# Exploring a nanobody interface with ParB

The target is the chromosome partitioning protein ParB from Alphaproteobacteria, possibly a single domain of it. Its binding site is mostly helical and mixes hydrophobic side chains with acidic ones.

Target sequence: MARNEPVQIHEISVDEIYVPAPRRKTLKDAKVEELAEDILENGQLRPIQVRLGKDRYVLIEGYHRLQACMSLGEKIIEAYIVQAKKF

The binder is a 119-residue nanobody that starts as: QVQLVESGGGLVQAGGSLRLSCGASGTIFGLFAMGWYRQASGKQRELVASIFRIGITLYADSVKGRFTISRDNAKNTVYLQMNSLKPEDTAVYYCKAVFVSRRRLERYWGQGTQVTVSS

Folding the sequences together gives this model.
């Protein structure tokens, strides 16, 4: 069935990800530090979610993970690329 | 080892301004974030503002629009411009720096600088 297609994990550049302004207001530094330590110990266990935008990816979910990776100096992050459904 | 030196605290009337500085020295690799926390008498230390490695800033709700954090990467110095100060901003302000070393975050704190805002 088409609904059971494997979800592919993509490695995308953090520089290509736009974070909407409302999302930015939810950032908590303690959570970013906690996730950074988890990433250092265990790697990135959960991809973020992005969608295609006009000229960059747009963050859907995983802002604290994205910020943790970027603050660790990572240039690449694992993501699911989701698409908005059209009728 | 990272050493943090804070300056700029003092006594100011309500509505006034102060600028705090914090310089990081020593062996400096893997910067993750720098920022300011404060602790009022009898209260827990709380975040005031942080600036992450890539320049993203974070502010406590109580200081948004009044305080501005900035960083001079060439000097490993973070600043906190505090405008429109209120008596409730009275606290000891601590500089914090976070570095990545040997796959761990290492956190360093300054000694603190007193900020007192009078009515």
């Amino acid at each position: 069935m088409a609904r059971n297609e494997p979800v592919q994990i993509h490695e995308i550049s953090v520089d290509e990800i736009y974070v909407p302004a409302p999302r930015r207001k939810t950032l908590k530094d303690a959570k970013v530090e906690e996730l950074a330590e988890d990433i250092l110990e265990n790697g990135q266990l959960r991809p973020i979610q992005v969608r295609l935008g006009k000229d960059r990816y747009v963050l859907i979910e995983g802002y604290h993970r994205l910020q943790a990776c970027m603050s660790l100096g990572e240039k690449i992050i694992e993501a699911y690329i989701v698409q908005a459904k059209k009728f | 080892q990272v050493q943090l030196v804070e300056s700029g605290g003092g006594l100011v009337q309500a509505g006034g301004s102060l600028r705090l500085s914090c310089g990081a020295s020593g062996t400096i690799f893997g910067l993750f974030a720098m920022g300011w926390y404060r602790q009022a008498s009898g209260k827990q230390r709380e975040l005031v503002a942080s600036i992450f490695r890539i320049g993203i800033t974070l502010y406590a709700d109580s200081v948004k629009g009044r305080f501005t954090i900035s960083r001079d990467n060439a000097k490993n110095t973070v600043y906190l411009q505090m405008n429109s100060l209120k008596p409730e901003d009275t606290a000891v302000y601590y500089c914090k720096a976070v570095f990545v070393s040997r796959r761990r975050l290492e956190r360093y704190w300054g000694q603190g600088t007193q900020v007192t805002v009078s009515s």

Numbering runs sequentially along each chain and follows no antibody scheme. All structures and binding changes here come from prediction, not from laboratory measurement.

The site includes target L27, V32, A36, L40 and L72, alongside the acidic D29, E33 and E37. Every substitution is in the binder, and each variant is built on and compared with the baseline, the best design so far.

## F32A, S50W, L58V and L105F

Does this variant retain less affinity than the starting design? Yes, it is predicted to retain far less.

In the baseline, binder F32 in CDR1 rests against target V32, E33, A36, S71 and L72. Alanine removes that ring, while tryptophan adds bulk beside target D29. The variant cannot be placed reliably, and no single substitution can be blamed.

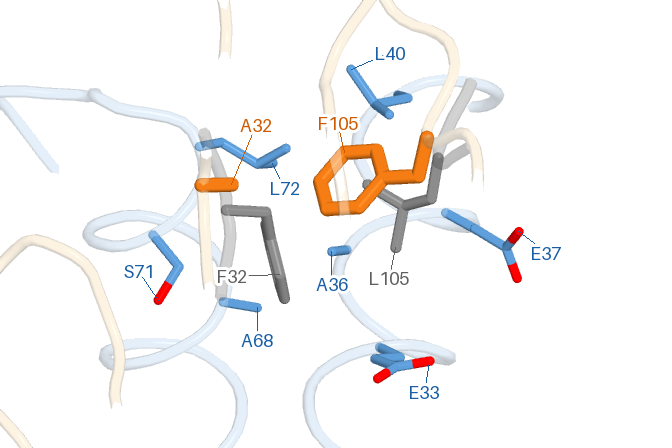
L105F and F32A are overlaid on the baseline pose near target E33, A36, L40 and L72, with old side chains gray, new ones orange and target residues blue. Here and below, any dashes link polar atoms that lie close in one sampled model; the discussion ignores those that don't recur across predictions.

## F32H and L58H

With F32H and L58H, is binding tightened or loosened? Greatly loosened, by the look of the prediction.

Binder L58 ordinarily lies against target L27, K28 and D29. Both substitutions put a polar ring at a hydrophobic contact position, which may be the cost, though no dependable pose emerges to confirm it.

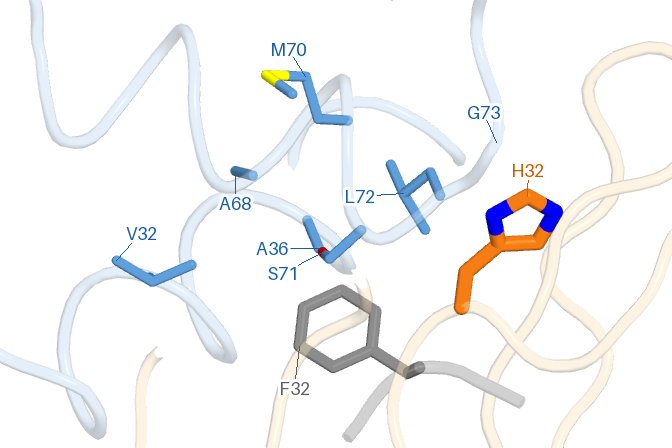
F32H is shown with target V32, A36, S71 and L72.

## V98R and R103Y

What's the binding verdict on V98R with R103Y? Unfavorable: much weaker predicted binding.

In the baseline's CDR3, V98 only grazes target E33, while R103 touches target L40 and hydrogen-bonds to its backbone. An arginine near a glutamate sounds attractive, but it may not fit, or losing R103 may outweigh it. The variant's placement is too uncertain to tell.

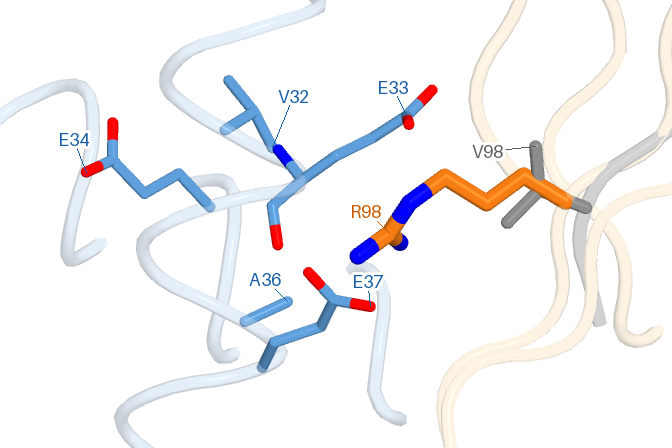
V98R is overlaid on the baseline pose near target E33 and E37.

## F52N

Is F52N a gain-of-affinity substitution? No, it sharply reduces predicted affinity.

Binder F52 in CDR2 covers target L27, D29 and V32. With asparagine as the only change, the nanobody has no convincing pose. A small polar amide probably cannot replace a broad ring against leucine and valine.

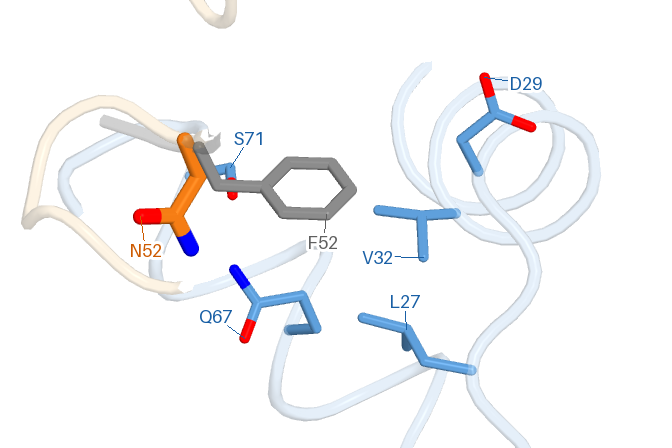
F52N is overlaid on the baseline pose beside target L27, D29 and V32.

## F32M, S50E, F52L and R104I

Does this variant retain less affinity than the baseline? Yes, far less in the prediction.

Two aromatic contact residues become aliphatic, and glutamate arrives near target D29, where like charges could repel. Binder R104 only skims target L40 to begin with. Without a trustworthy pose, these explanations remain possibilities.

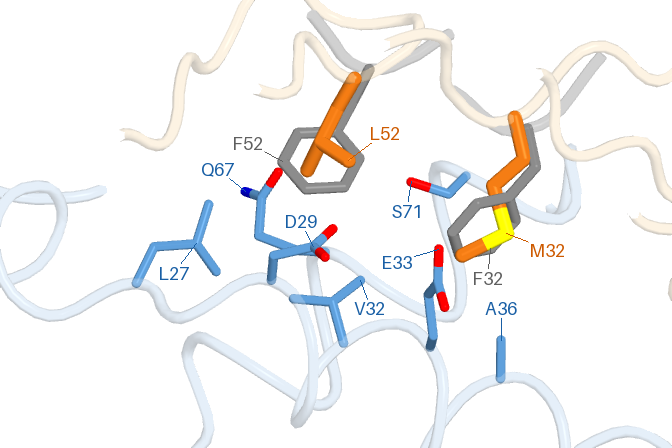
F32M and F52L are shown with target L27, V32, A36 and S71.

## I56V

With I56V, is binding tightened or loosened? Tightened, going by the prediction.

This CDR2 position leans on target Q67 both before and after. Valine keeps isoleucine's branched shape with one carbon fewer and may fit more comfortably, but the contacts do not explain the gain. I56V joins the baseline.

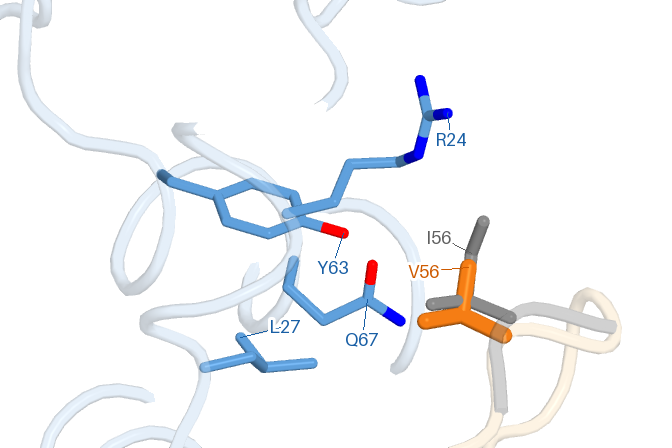
I56V is shown with target L27, Y63 and Q67.

## F29S, A33S, L58V and R102S

What's the binding verdict on these four substitutions? Favorable: stronger predicted binding.

Binder V58 keeps the contact with target L27 but lets go of target D29, as does binder L47. The new S33 lightly brushes target E33, while binder positions 29 and 102 have no stable contact before or after. Nothing singles out a cause, and all four substitutions carry forward.

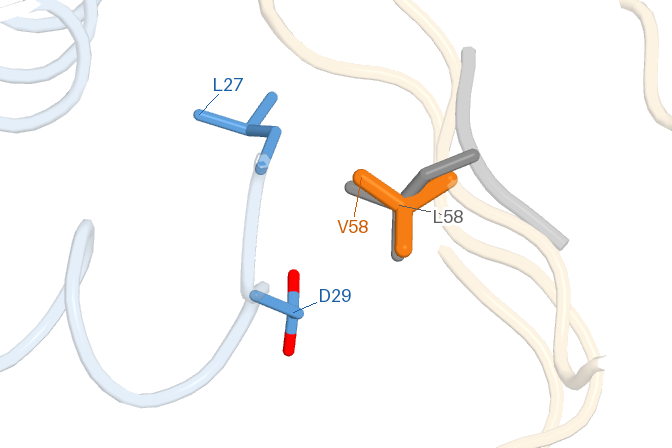
L58V is shown beside target L27 and D29.

## I54F and L105F

Are I54F and L105F a gain-of-affinity pair? No, together they reduce predicted affinity.

Binder position 54 still meets target M70. F105 keeps leucine's contacts with target E33, E37 and L40 and also reaches target A36. Touching more of the target does not guarantee a better fit, and the contacts leave this loss unexplained.

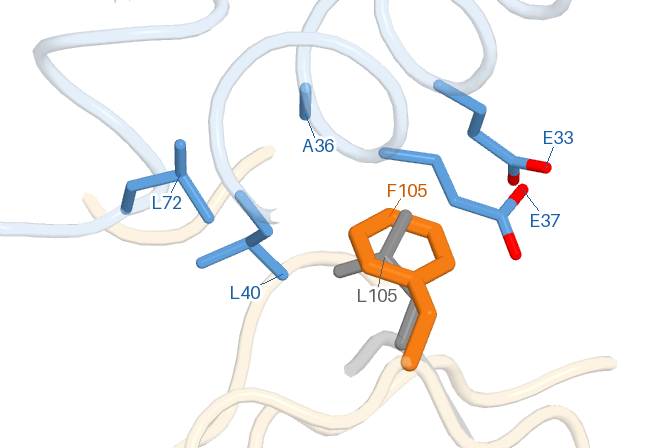
L105F is shown with target E33, A36, E37 and L40.

## F32I and R53Y

Does the variant with F32I and R53Y retain less affinity than the baseline? Yes, its computed affinity is far lower.

Binder I32 reaches target S71 and L72 but gives up target V32, E33 and A36. Y53 loses arginine's contact with target S71, and binder V100 parts from target L72. Thinner packing across the helical surface plausibly accounts for the drop.

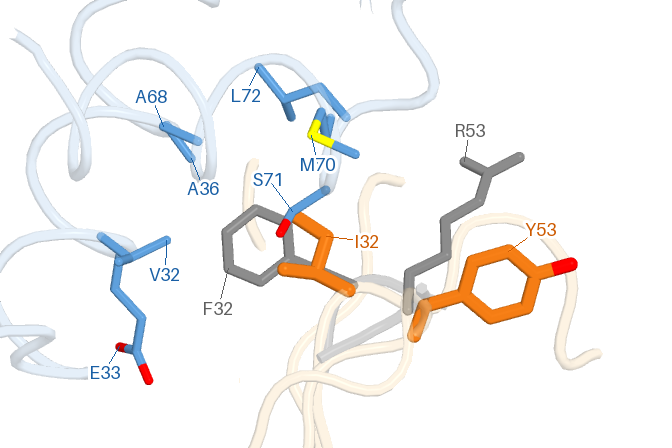
F32I and R53Y are shown with target V32, A36, S71 and L72.

## L31V, F32L, R103Y and R104F

With these substitutions, is binding tightened or loosened? Much loosened, as modelled.

Binder L31 sits at the fringe of the interface near target S71, as R103 and R104 do near target L40. F32 has the most contact to lose, making F32L a natural suspect, but it is not tested alone and the variant's pose is unresolved.

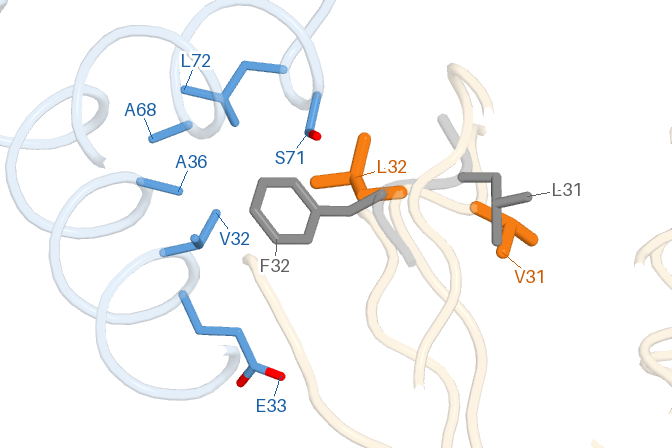
F32L and L31V are overlaid on the baseline pose near target V32, A36, S71 and L72.

## I54G and S101R

What's the binding verdict on I54G with S101R? Favorable: binding is predicted to strengthen.

Glycine gives up isoleucine's contact with target M70, and binder position 101 has no persistent partner either way, so direct contacts do not explain the gain. Glycine might relax the CDR2 turn, or arginine's charge might complement the acidic site from a distance. Both enter the baseline.

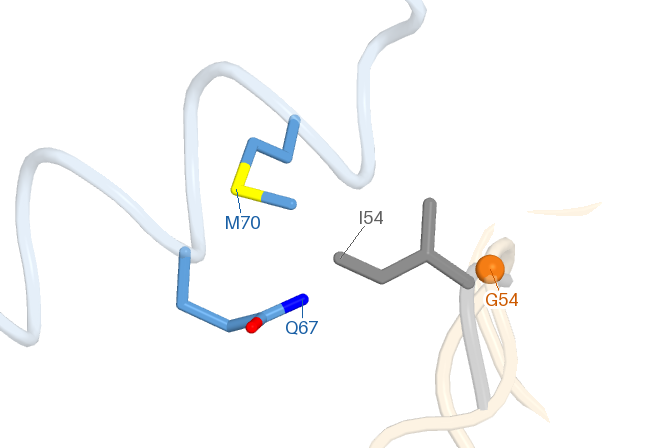
I54G is shown with target Q67 and M70.

## F52Y, R53S, V56M and R107K

Is this a gain-of-affinity combination? No, it lowers predicted affinity.

Binder Y52 adds a hydrogen bond to target D29, M56 reaches target R24, and K107 preserves the salt bridges to target E33 and E37. However, S53 loses arginine's hydrogen bond to the target L72 backbone, and binder S50 stops pressing against target D29. Those losses may outweigh the additions.

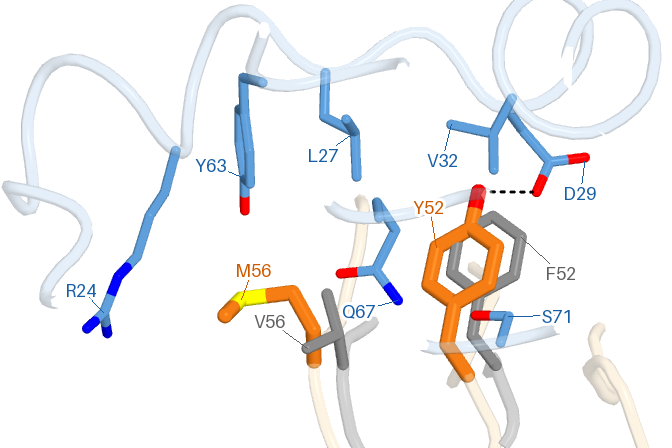
F52Y and V56M are shown with target R24, L27, D29 and Q67.

## S29F and R101S

Does the variant with S29F and R101S retain less affinity than the baseline? Yes, it is expected to retain far less.

Both substitutions restore starting residues at positions with no lasting target contact, yet no reliable pose remains. The contacts offer no explanation, though loop shape or overall charge could be involved.

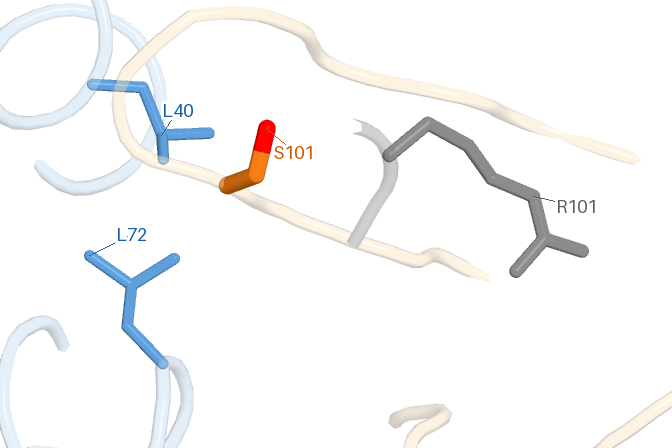
R101S is overlaid on the baseline pose with target L40 and L72.

## F32R and F52V

With F32R and F52V, is binding tightened or loosened? Greatly loosened, the prediction suggests.

Binder R32 hydrogen-bonds to target S71 but abandons target V32, A36 and L72, and V52 hardly reaches the surface. The nanobody shifts, and its Y37 and S50 lose their hydrogen bonds to target D29. The two rings may therefore help position the polar contacts around them.

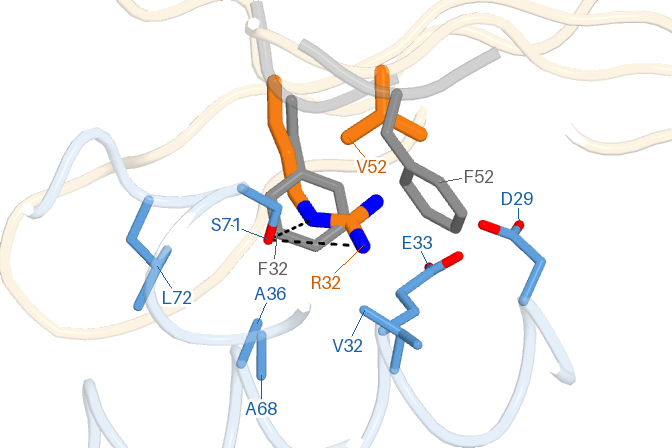
F32R and F52V are shown with target D29, V32, E33 and S71.

## S50R

What's the binding verdict on S50R? Unfavorable: weaker predicted binding.

Binder S50 hydrogen-bonds to target D29, whereas arginine forms salt bridges with both target D29 and E33. Binder R107 gains packing against target E33, but L105 loses it, and F52 loses contact with target D29 and Q67. The long side chain seems to win its charge pairs at its neighbors' expense.

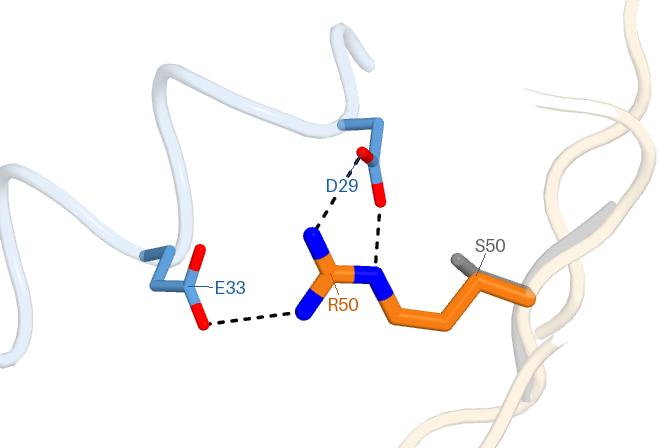
S50R is shown with target D29 and E33.

## V56I and R101S

Are V56I and R101S a gain-of-affinity pair? No, predicted affinity falls steeply.

V56I undoes the earlier gain beside target Q67, and the variant has no well-defined placement. This is another large loss involving R101S, which hints that binder R101 matters without a steady contact, although it changes alongside a second residue each time.

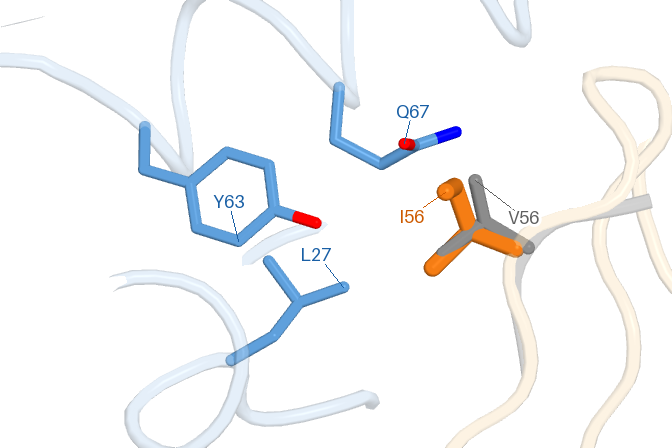
V56I is overlaid on the baseline pose near target L27, Y63 and Q67.

## R53K and R103V

Does the variant with R53K and R103V retain less affinity than the baseline? Yes, far less as computed.

Binder R53 lies against target S71 and G73 and hydrogen-bonds to the target L72 backbone, while R103 only brushes target L40 and E41. Lysine keeps the charge but lacks arginine's flat guanidinium group, and valine removes a positive charge. Either could matter, and the new pose is too doubtful to say which.

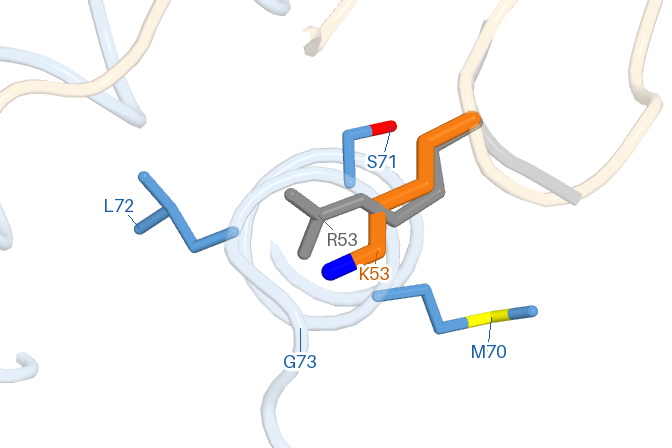
R53K is overlaid on the baseline pose beside target S71, L72 and G73.

## V56A, V58E, S102A and L105P

With these substitutions, is binding tightened or loosened? Severely loosened, by the look of the model.

Binder L105 normally spans target E33, E37 and L40, and proline could distort its loop. Glutamate puts a negative charge where binder V58 meets target L27, and V56A trims the side chain facing target Q67. No credible pose emerges, and these effects cannot be separated.

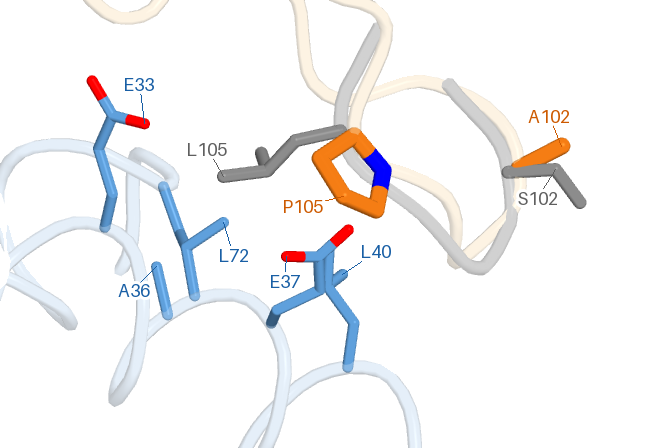
L105P and S102A are overlaid on the baseline pose near target E33, E37 and L40.

## The resulting design and what ParB wants

The best design is the baseline reached with I54G and S101R, which also carries F29S, A33S, I56V, L58V and R102S. It is predicted to bind far better than the start, with moderate confidence in its modelled interface.

Final sequence: QVQLVESGGGLVQAGGSLRLSCGASGTISGLFSMGWYRQASGKQRELVASIFRGGVTVYADSVKGRFTISRDNAKNTVYLQMNSLKPEDTAVYYCKAVFVRSRRLERYWGQGTQVTVSS

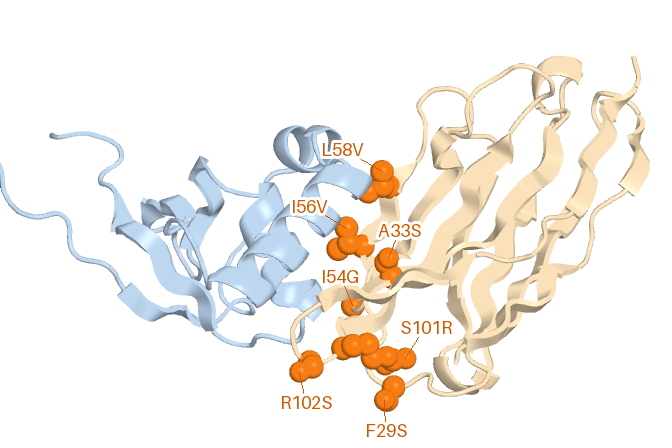
The final complex shows the target in pale blue and the binder in pale orange, with side chains that differ from the start as orange spheres.

The predictions favor phenylalanine at binder positions 32 and 52, the first against target V32, A36 and L72 and the second against target L27, V32 and Q67. F52 is supported by a single substitution. Every variant replacing F32 fares far worse, though always with other changes present. Binder V100 and L105 extend the hydrophobic contact to target L40.

Around this core, the favored design meets target D29 with hydrogen bonds from binder Y37 and a small S50. Binder K96 forms a salt bridge with target E33, R107 pairs with target E33 and E37, and R53 holds the target L72 backbone.

The predictions also favor valine over isoleucine at binder position 56, and G54 together with R101. They argue against shrinking the two core rings or making them polar, against arginine at binder position 50, and against adding rings at binder positions 54 and 105 together.